The target is a DUF2750 domain-containing protein from Alteromonadales: MSELTEKQIAAIDSMSDQVRFDHLLKNIKQQQSVWTLANDSGCLLIDTGEEQCLLLFSHEQLAAYWGAQEHQEFQPLEIQLSVFTEKWLPGMANDGFYLACQPNLQGEAFVESPTEFAASFI

The starting nanobody, numbered sequentially along its chain, is: EVQLVESGGGLVQPGGSLTLSCAASGFTFGSYVMAWYRQAPGKKRELVAGVDSDGSTDYMDSVKGRFTISRDNAKNSVYLQMNSLRAEDTAVYYCAASFELLGGFFYWGQGTLVTVSS

A model of the two together, with the target as the first chain:
Amino acid sequence: MSELTEKQIAAIDSMSDQVRFDHLLKNIKQQQSVWTLANDSGCLLIDTGEEQCLLLFSHEQLAAYWGAQEHQEFQPLEIQLSVFTEKWLPGMANDGFYLACQPNLQGEAFVESPTEFAASFI
Amino acid sequence: EVQLVESGGGLVQPGGSLTLSCAASGFTFGSYVMAWYRQAPGKKRELVAGVDSDGSTDYMDSVKGRFTISRDNAKNSVYLQMNSLRAEDTAVYYCAASFELLGGFFYWGQGTLVTVSS
């Protein structure tokens, strides 16, 4: 289990959307897992007006910190990378879901389709 | 929009049978794991049975041999055949859709009440 210091969390939050996206990809490939937010009623989805986005985080602490701002009823959920790529991404693509990758505390994130995201793991 | 609508609940005597149905709309049904959960008063929701997109099924131990989950992808429906019902099966039963059996849901129904009582 890799834990982030408060300084590391702040540094990630200050990165650009593209750099946070690259950070996400590097870490989840190494960890073989990715984090989202969920509760007893399901996964948190953020509506952008045209699409619903699943939130992705490289670390439990980033998911928990982000969720604590305005989504306290949600908790981090770990997804094994193989299950995410084999089941979640294809199903999400079929229904038009998008991914908000490593959002900062202002809610900014690199947004990508499941098909484009899956291409990173071929 | 997305709907999961459960039906078929009711009052039944111990040893009786019920068939629960869940009609789904607004999403690509065949891509999802479909599951039945239940919640008895004062207890946490628990997985009862699930059926994956490939047809693989899983059941909680206490219902194995008595309950059968099935899906009909042409009708966007999932069913729970409940036989040999017991008082402890009394609960609100919920239909749910996810991408893994023991993972986060994307969709959740309103529930249907099953009461097993003499």

Every effect reported here comes from a computed assessment of a predicted interface, so neither the structures nor the outcomes are measured.

The first trial makes the mutation E100R in the starting nanobody, which serves as the template until a variant outranks it. The predicted effect is strongly negative. Glu100, in the binder's CDR3 loop, rests against the target's Val83 and Trp88 and hydrogen-bonds to that tryptophan. With arginine, no reliable complex emerges. A longer, positive side chain probably fits poorly here, and it cannot accept a hydrogen bond from the tryptophan ring as glutamate can.

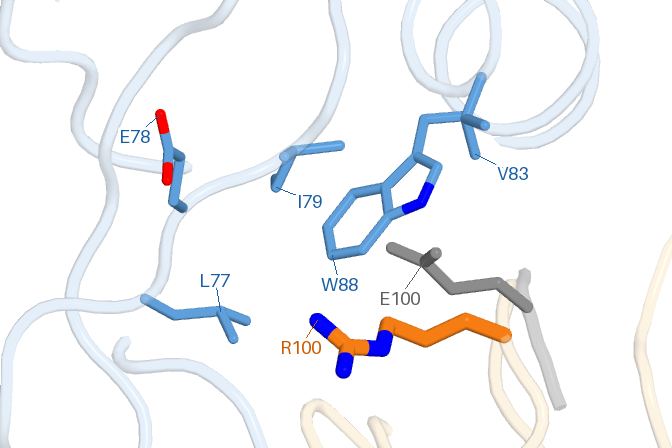
E100R beside target residues Leu77, Val83 and Trp88, with the old side chain in gray, the new one in orange and the target's residues in blue. These views use one predicted model apiece and draw its polar contacts as dashes; the text counts only contacts that most of the models share.

Next comes Y32F in CDR1, and its predicted effect is negative. The binder's Tyr32 leans on the target's Asp95 and hydrogen-bonds to it. Phenylalanine keeps the ring but lacks the hydroxyl, which suggests that the bond matters, although the variant's placement is too uncertain to confirm this.

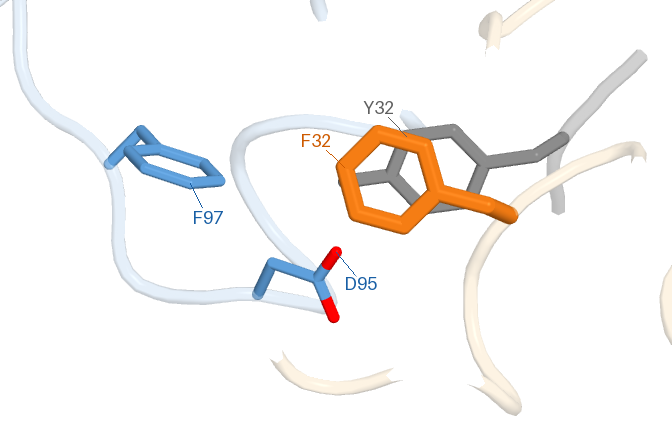
Y32F with the target's Asp95 and Phe97.

F99L, back in CDR3, has a strongly negative predicted effect. The template's Phe99 lies on a largely nonpolar helical patch formed by the target's Trp88, Gly91 and Met92. The leucine variant has no dependable pose, so being hydrophobic is apparently not enough, and the patch may need a broad, flat ring.

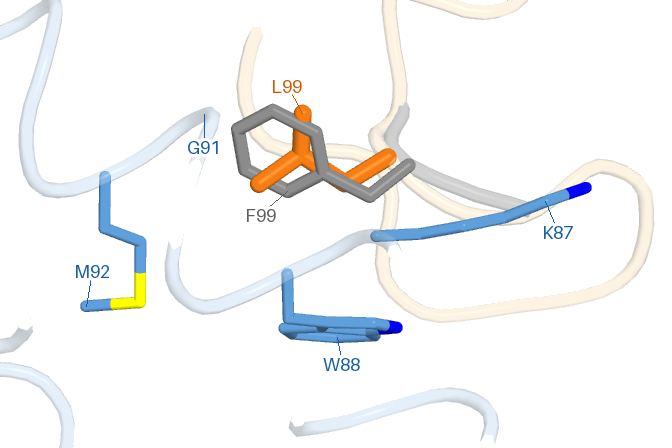
F99L near the target's Lys87, Trp88, Gly91 and Met92.

For T28N, the predicted effect is negative. Thr28 in CDR1 touches the target's Asn94 and hydrogen-bonds to its Asp95 through both backbone and side chain. The new contacts are unresolved, but asparagine, though also polar, may not reproduce the geometry of threonine's compact branch and hydroxyl.

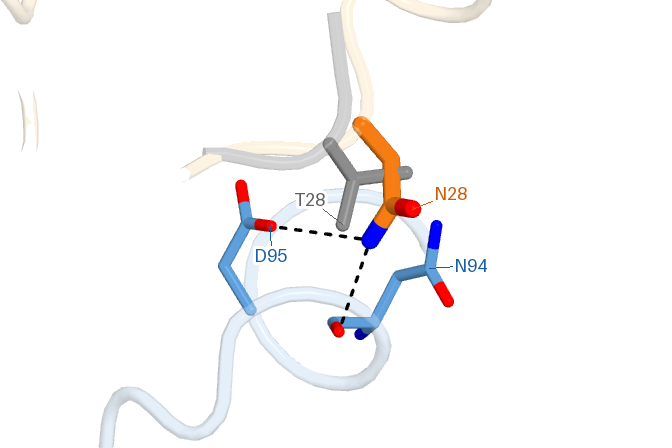
T28N next to the target's Asn94 and Asp95.

Pairing E100Q with G104D gives a negative predicted effect. Glutamine removes the binder's charge beside the target's Trp88, while aspartate adds one where the binder's Gly104 only grazes the target's Cys43, Leu77 and Trp88. The resulting structure is uncertain, and either mutation could be responsible.

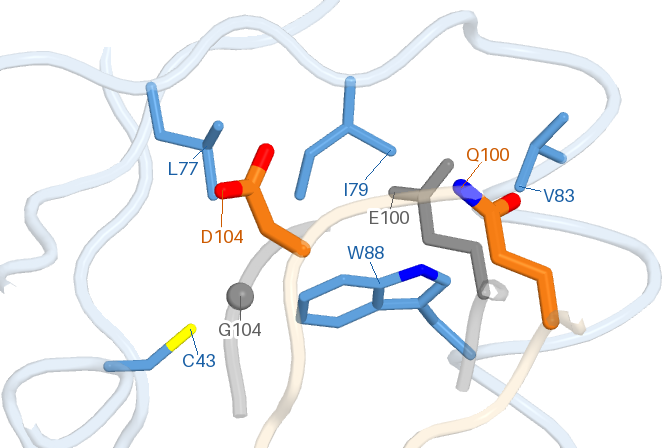
E100Q and G104D among the target's Cys43, Leu77, Val83 and Trp88.

F99W puts a larger aromatic ring in CDR3. The predicted effect is negative, though less so than with leucine. Phenylalanine's fit against the target's Trp88, Gly91 and Met92 gives way to a poorly defined complex. Tryptophan may keep some of the benefit of a ring while being too bulky for the site.

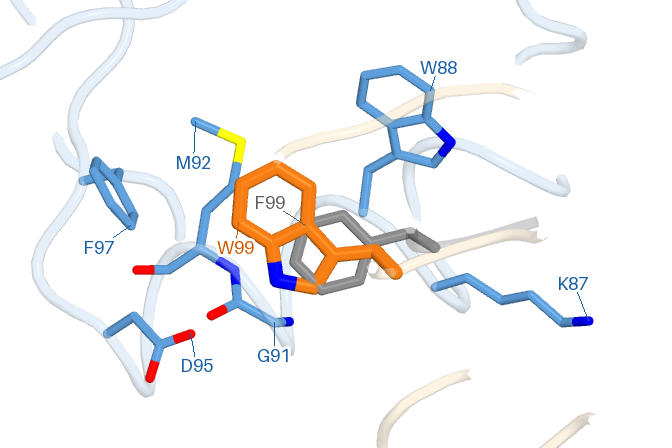
F99W with target residues including Trp88, Gly91, Met92 and Phe97.

When S31T and F99R are made together, the predicted effect is strongly negative. In the template, Ser31 of CDR1 hydrogen-bonds to the target's Asn94, and Phe99 covers the nonpolar patch. The variant cannot be placed with confidence. A charge on that patch is a plausible cause, but the trial does not separate the two mutations.

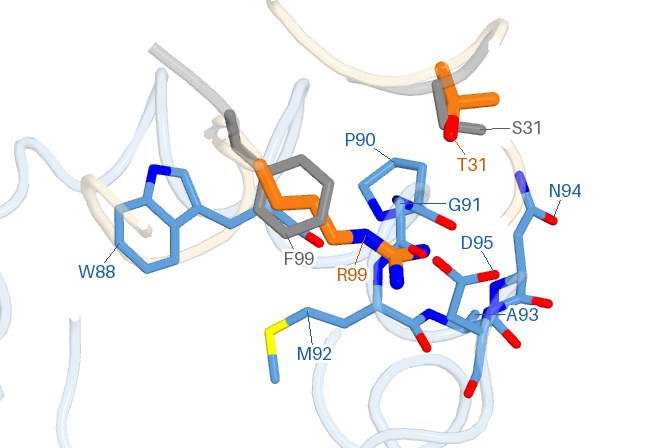
S31T and F99R laid onto the template's pose, near the target's Trp88, Gly91, Met92 and Asn94.

The predicted effect of G104R is negative. The binder's Gly104 sits just within reach of the target's Cys43, Leu77 and Trp88, and no clear arrangement emerges with arginine in its place. There may be little room for a side chain, or the loop may depend on glycine's flexibility.

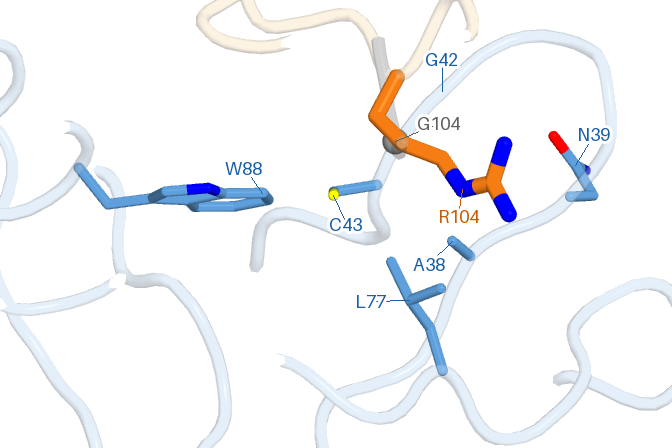
G104R with target residues including Gly42, Cys43, Leu77 and Trp88.

With F99D, the predicted effect is strongly negative. A short, charged side chain replaces the ring that covers the target's Trp88, Gly91 and Met92. No trustworthy contacts can be read from the variant, but aspartate offers little nonpolar surface and is costly to bury away from water.

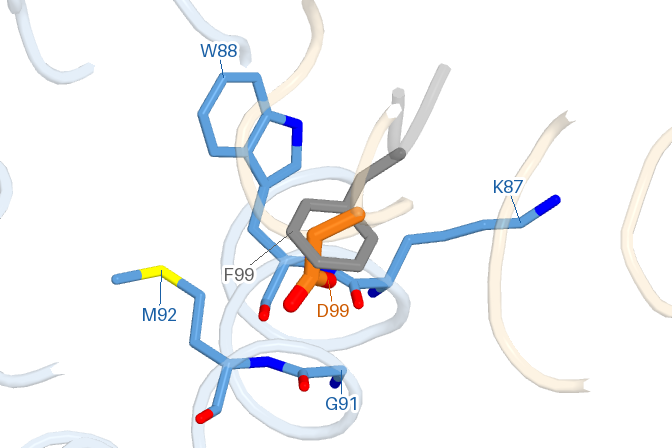
F99D laid onto the template's pose, beside the target's Lys87, Trp88, Gly91 and Met92.

T28D returns to CDR1, with a negative predicted effect. The hydroxyl that bonds to the target's Asp95 is replaced by a carboxylate, and the pose becomes uncertain. The two acids may repel each other, but since neutral asparagine also loses here, threonine's particular shape and bonding are the simpler explanation.

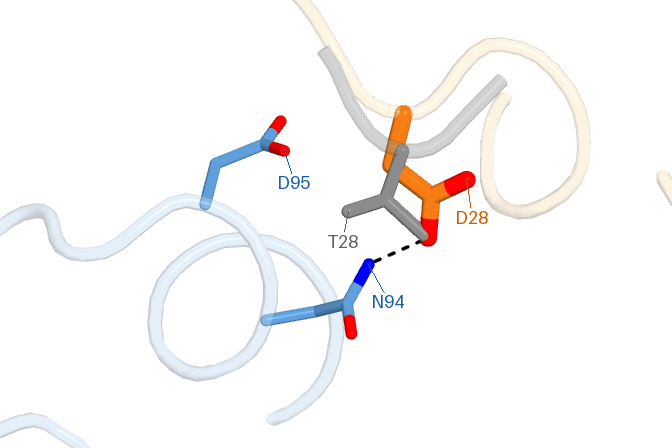
T28D alongside the target's Asn94 and Asp95.

G103K adds a side chain in CDR3, and the predicted effect is positive. The binder's Gly103 has no consistent contact with the target, whereas Lys103 lies along the target's Leu77 and hydrogen-bonds to the backbone of its Glu78. Lysine seems well suited to this strand, offering a hydrocarbon stem for the leucine and an amino group that can reach a backbone carbonyl. This variant becomes the template.

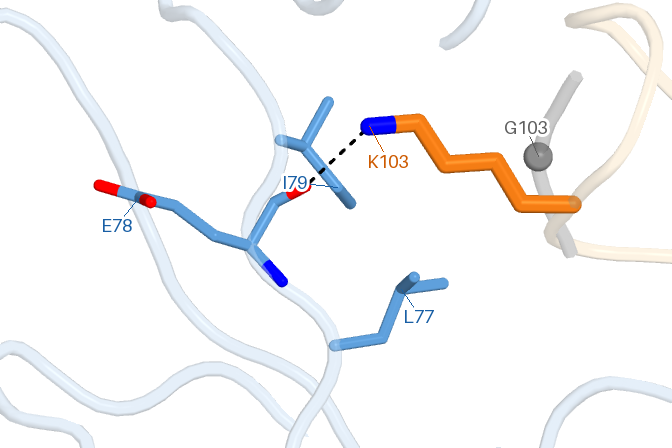
G103K beside the target's Leu77, Glu78 and Ile79.

On that template, F105P has a positive predicted effect. The binder's Phe105 rests on the target's Gly42 and shares a backbone hydrogen bond with its Cys43, while Pro105 only brushes the same loop from Ser41 to Cys43. The contacts therefore do not explain the gain. Proline restricts the backbone and might help hold CDR3 in a useful shape. The template now carries G103K and F105P.

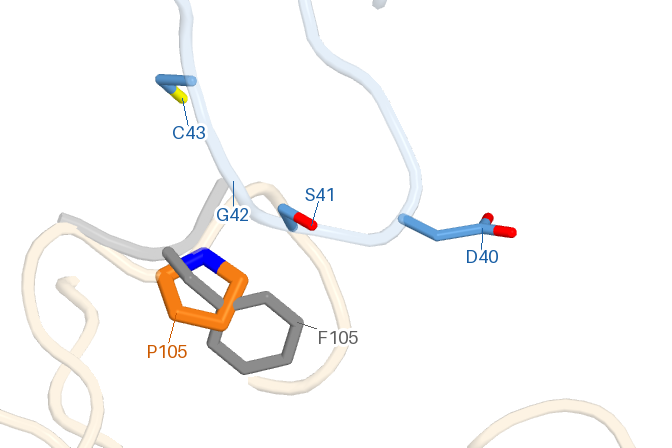
F105P at the target loop from Asp40 to Cys43.

The next trial is F27V in CDR1, where the predicted effect is strongly negative. Both side chains make only glancing contact with the target's Asp95, but the interface changes elsewhere. The binder's Tyr32 and Lys103 no longer press against the target's Asp95 and Leu77, respectively, and its framework residue Trp108 loses a hydrogen bond to the backbone of the target's Ser41.

In exchange, the binder's Thr28 and Arg45 bond to the target backbone at Asn94 and Asp40, and its Phe99 meets the target's Lys87. These scattered changes suggest that residue 27 influences how the binder's loops sit. The template stays as it is.

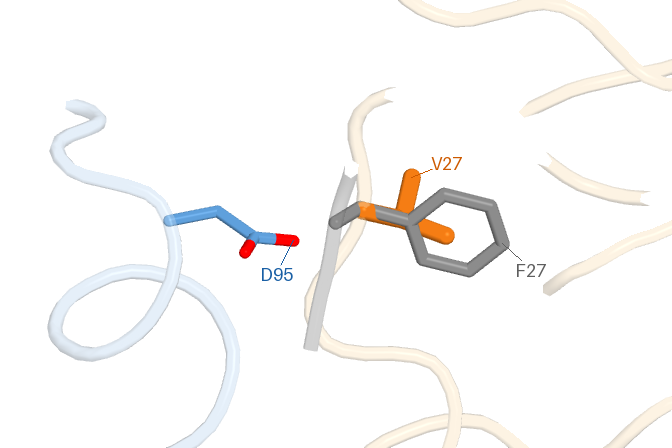
F27V near the target's Asp95.

Combining F27V with L102G produces a positive predicted effect. The binder's Val27 still only skims the target's Asp95, and neither leucine nor glycine at CDR3 position 102 makes a lasting contact, so direct interactions do not account for the result. Comparison with the previous trial shows that L102G reverses the outcome when Val27 is present, perhaps by letting CDR3 settle differently. Its effect alone is untested. Both mutations join the template.

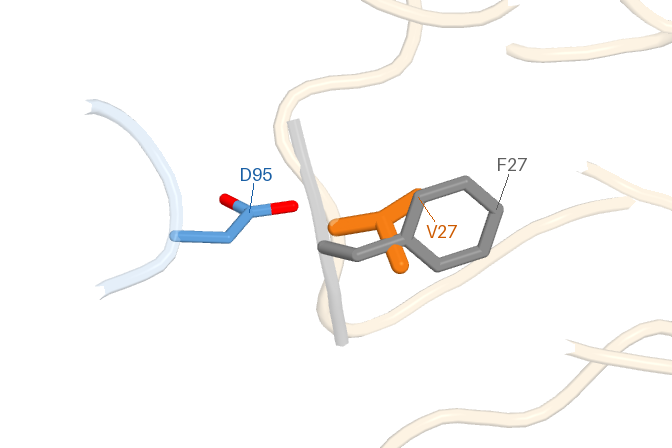
F27V, from the trial that pairs it with L102G, near the target's Asp95.

F106W enlarges a CDR3 ring, and the predicted effect is negative. The binder's Phe106 nestles among the target's Cys43, Leu45, Trp88, Met92 and Phe97. Tryptophan keeps those neighbors and also reaches the target's Leu54. However, a backbone hydrogen bond that the current template makes from Pro105 to the target's Cys43 disappears. The bigger ring may gain its reach by displacing the adjacent backbone.

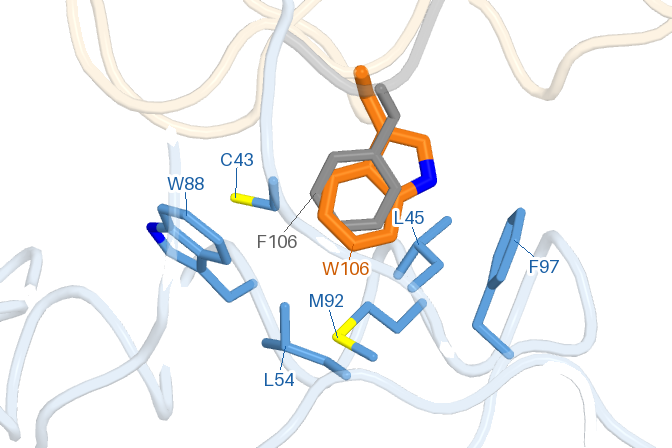
F106W among the target's Cys43, Leu45, Leu54, Trp88, Met92 and Phe97.

Shortening a side chain with E100D has a negative predicted effect. The binder's Asp100 still touches and hydrogen-bonds to the target's Trp88, but it loses glutamate's contact with the target's Val83. Since the charge is unchanged, the extra methylene group of glutamate appears to matter.

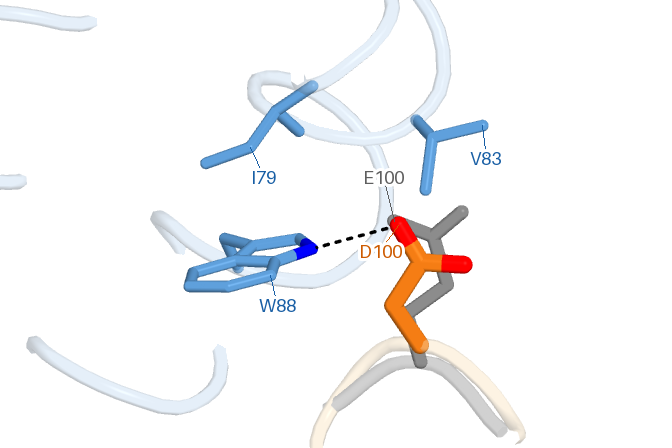
E100D beside the target's Ile79, Val83 and Trp88.

For S31G together with F99Y, the predicted effect is negative. The binder's Tyr99 stays on the helical patch and adds a hydrogen bond to the target's Asp95. Its Tyr107 also comes to touch and bond with that aspartate, and its Lys103 reaches the target's Trp88. Meanwhile, Gly31 gives up serine's bond to the target's Asn94, and the binder's Thr28 loses its hold on both Asn94 and Asp95. The gains in CDR3 seem not to repay the losses in CDR1, though neither mutation can be blamed individually.

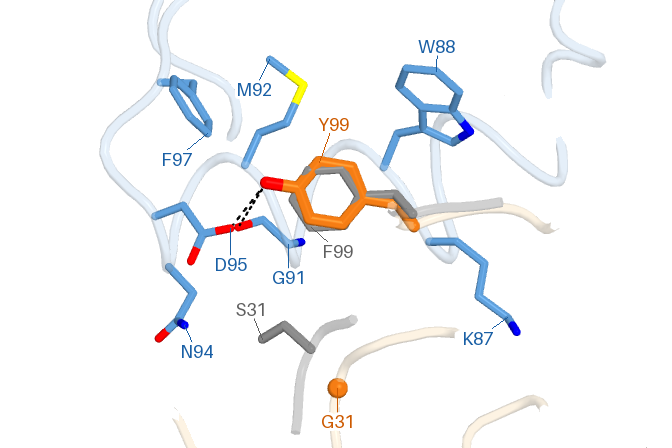
S31G and F99Y with target residues including Trp88, Met92, Asn94 and Asp95.

The best design of the series carries F27V, L102G, G103K and F105P. It ranks far above the start, and its interface is predicted with confidence.

Its sequence is: EVQLVESGGGLVQPGGSLTLSCAASGVTFGSYVMAWYRQAPGKKRELVAGVDSDGSTDYMDSVKGRFTISRDNAKNSVYLQMNSLRAEDTAVYYCAASFELGKGPFYWGQGTLVTVSS

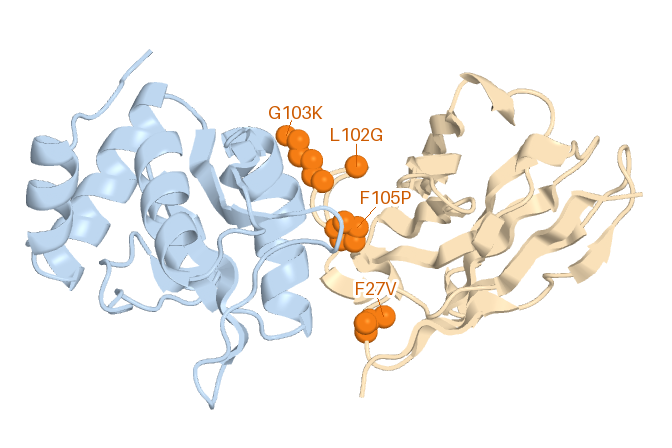
The final complex, with the target in pale blue, the binder in pale orange and the side chains that differ from the start as orange spheres.

For this target, the predictions favor a binder with phenylalanine at position 99, over the target's Trp88, Gly91 and Met92, and at position 106, in the neighboring hydrophobic pocket. Binder position 100 does best with glutamate, which can bond to the target's Trp88 while reaching its Val83. Lysine at 103 extends the interface to the target's Leu77 and Glu78, and proline at 105 is preferred beside the target loop that holds Cys43.

Polar contacts surround this center. In CDR1, the predictions favor keeping the hydroxyl-bearing Thr28 and Tyr32, and less certainly Ser31, against the target's Asn94 and Asp95. The final model also pairs the binder's Asp52 and Ser53 with the target's Lys87, its Tyr107 with the target's Phe97, and its Trp108 with the target's Ser41, although no trial varies those positions.

The changes to avoid in the binder, as modelled, are larger rings at 99 or 106, aliphatic or charged residues at 99, a shorter or positive residue at 100, and arginine in place of Gly104. Positions that scarcely meet the target also need care, since valine at 27 is favored here only when glycine at 102 comes with it.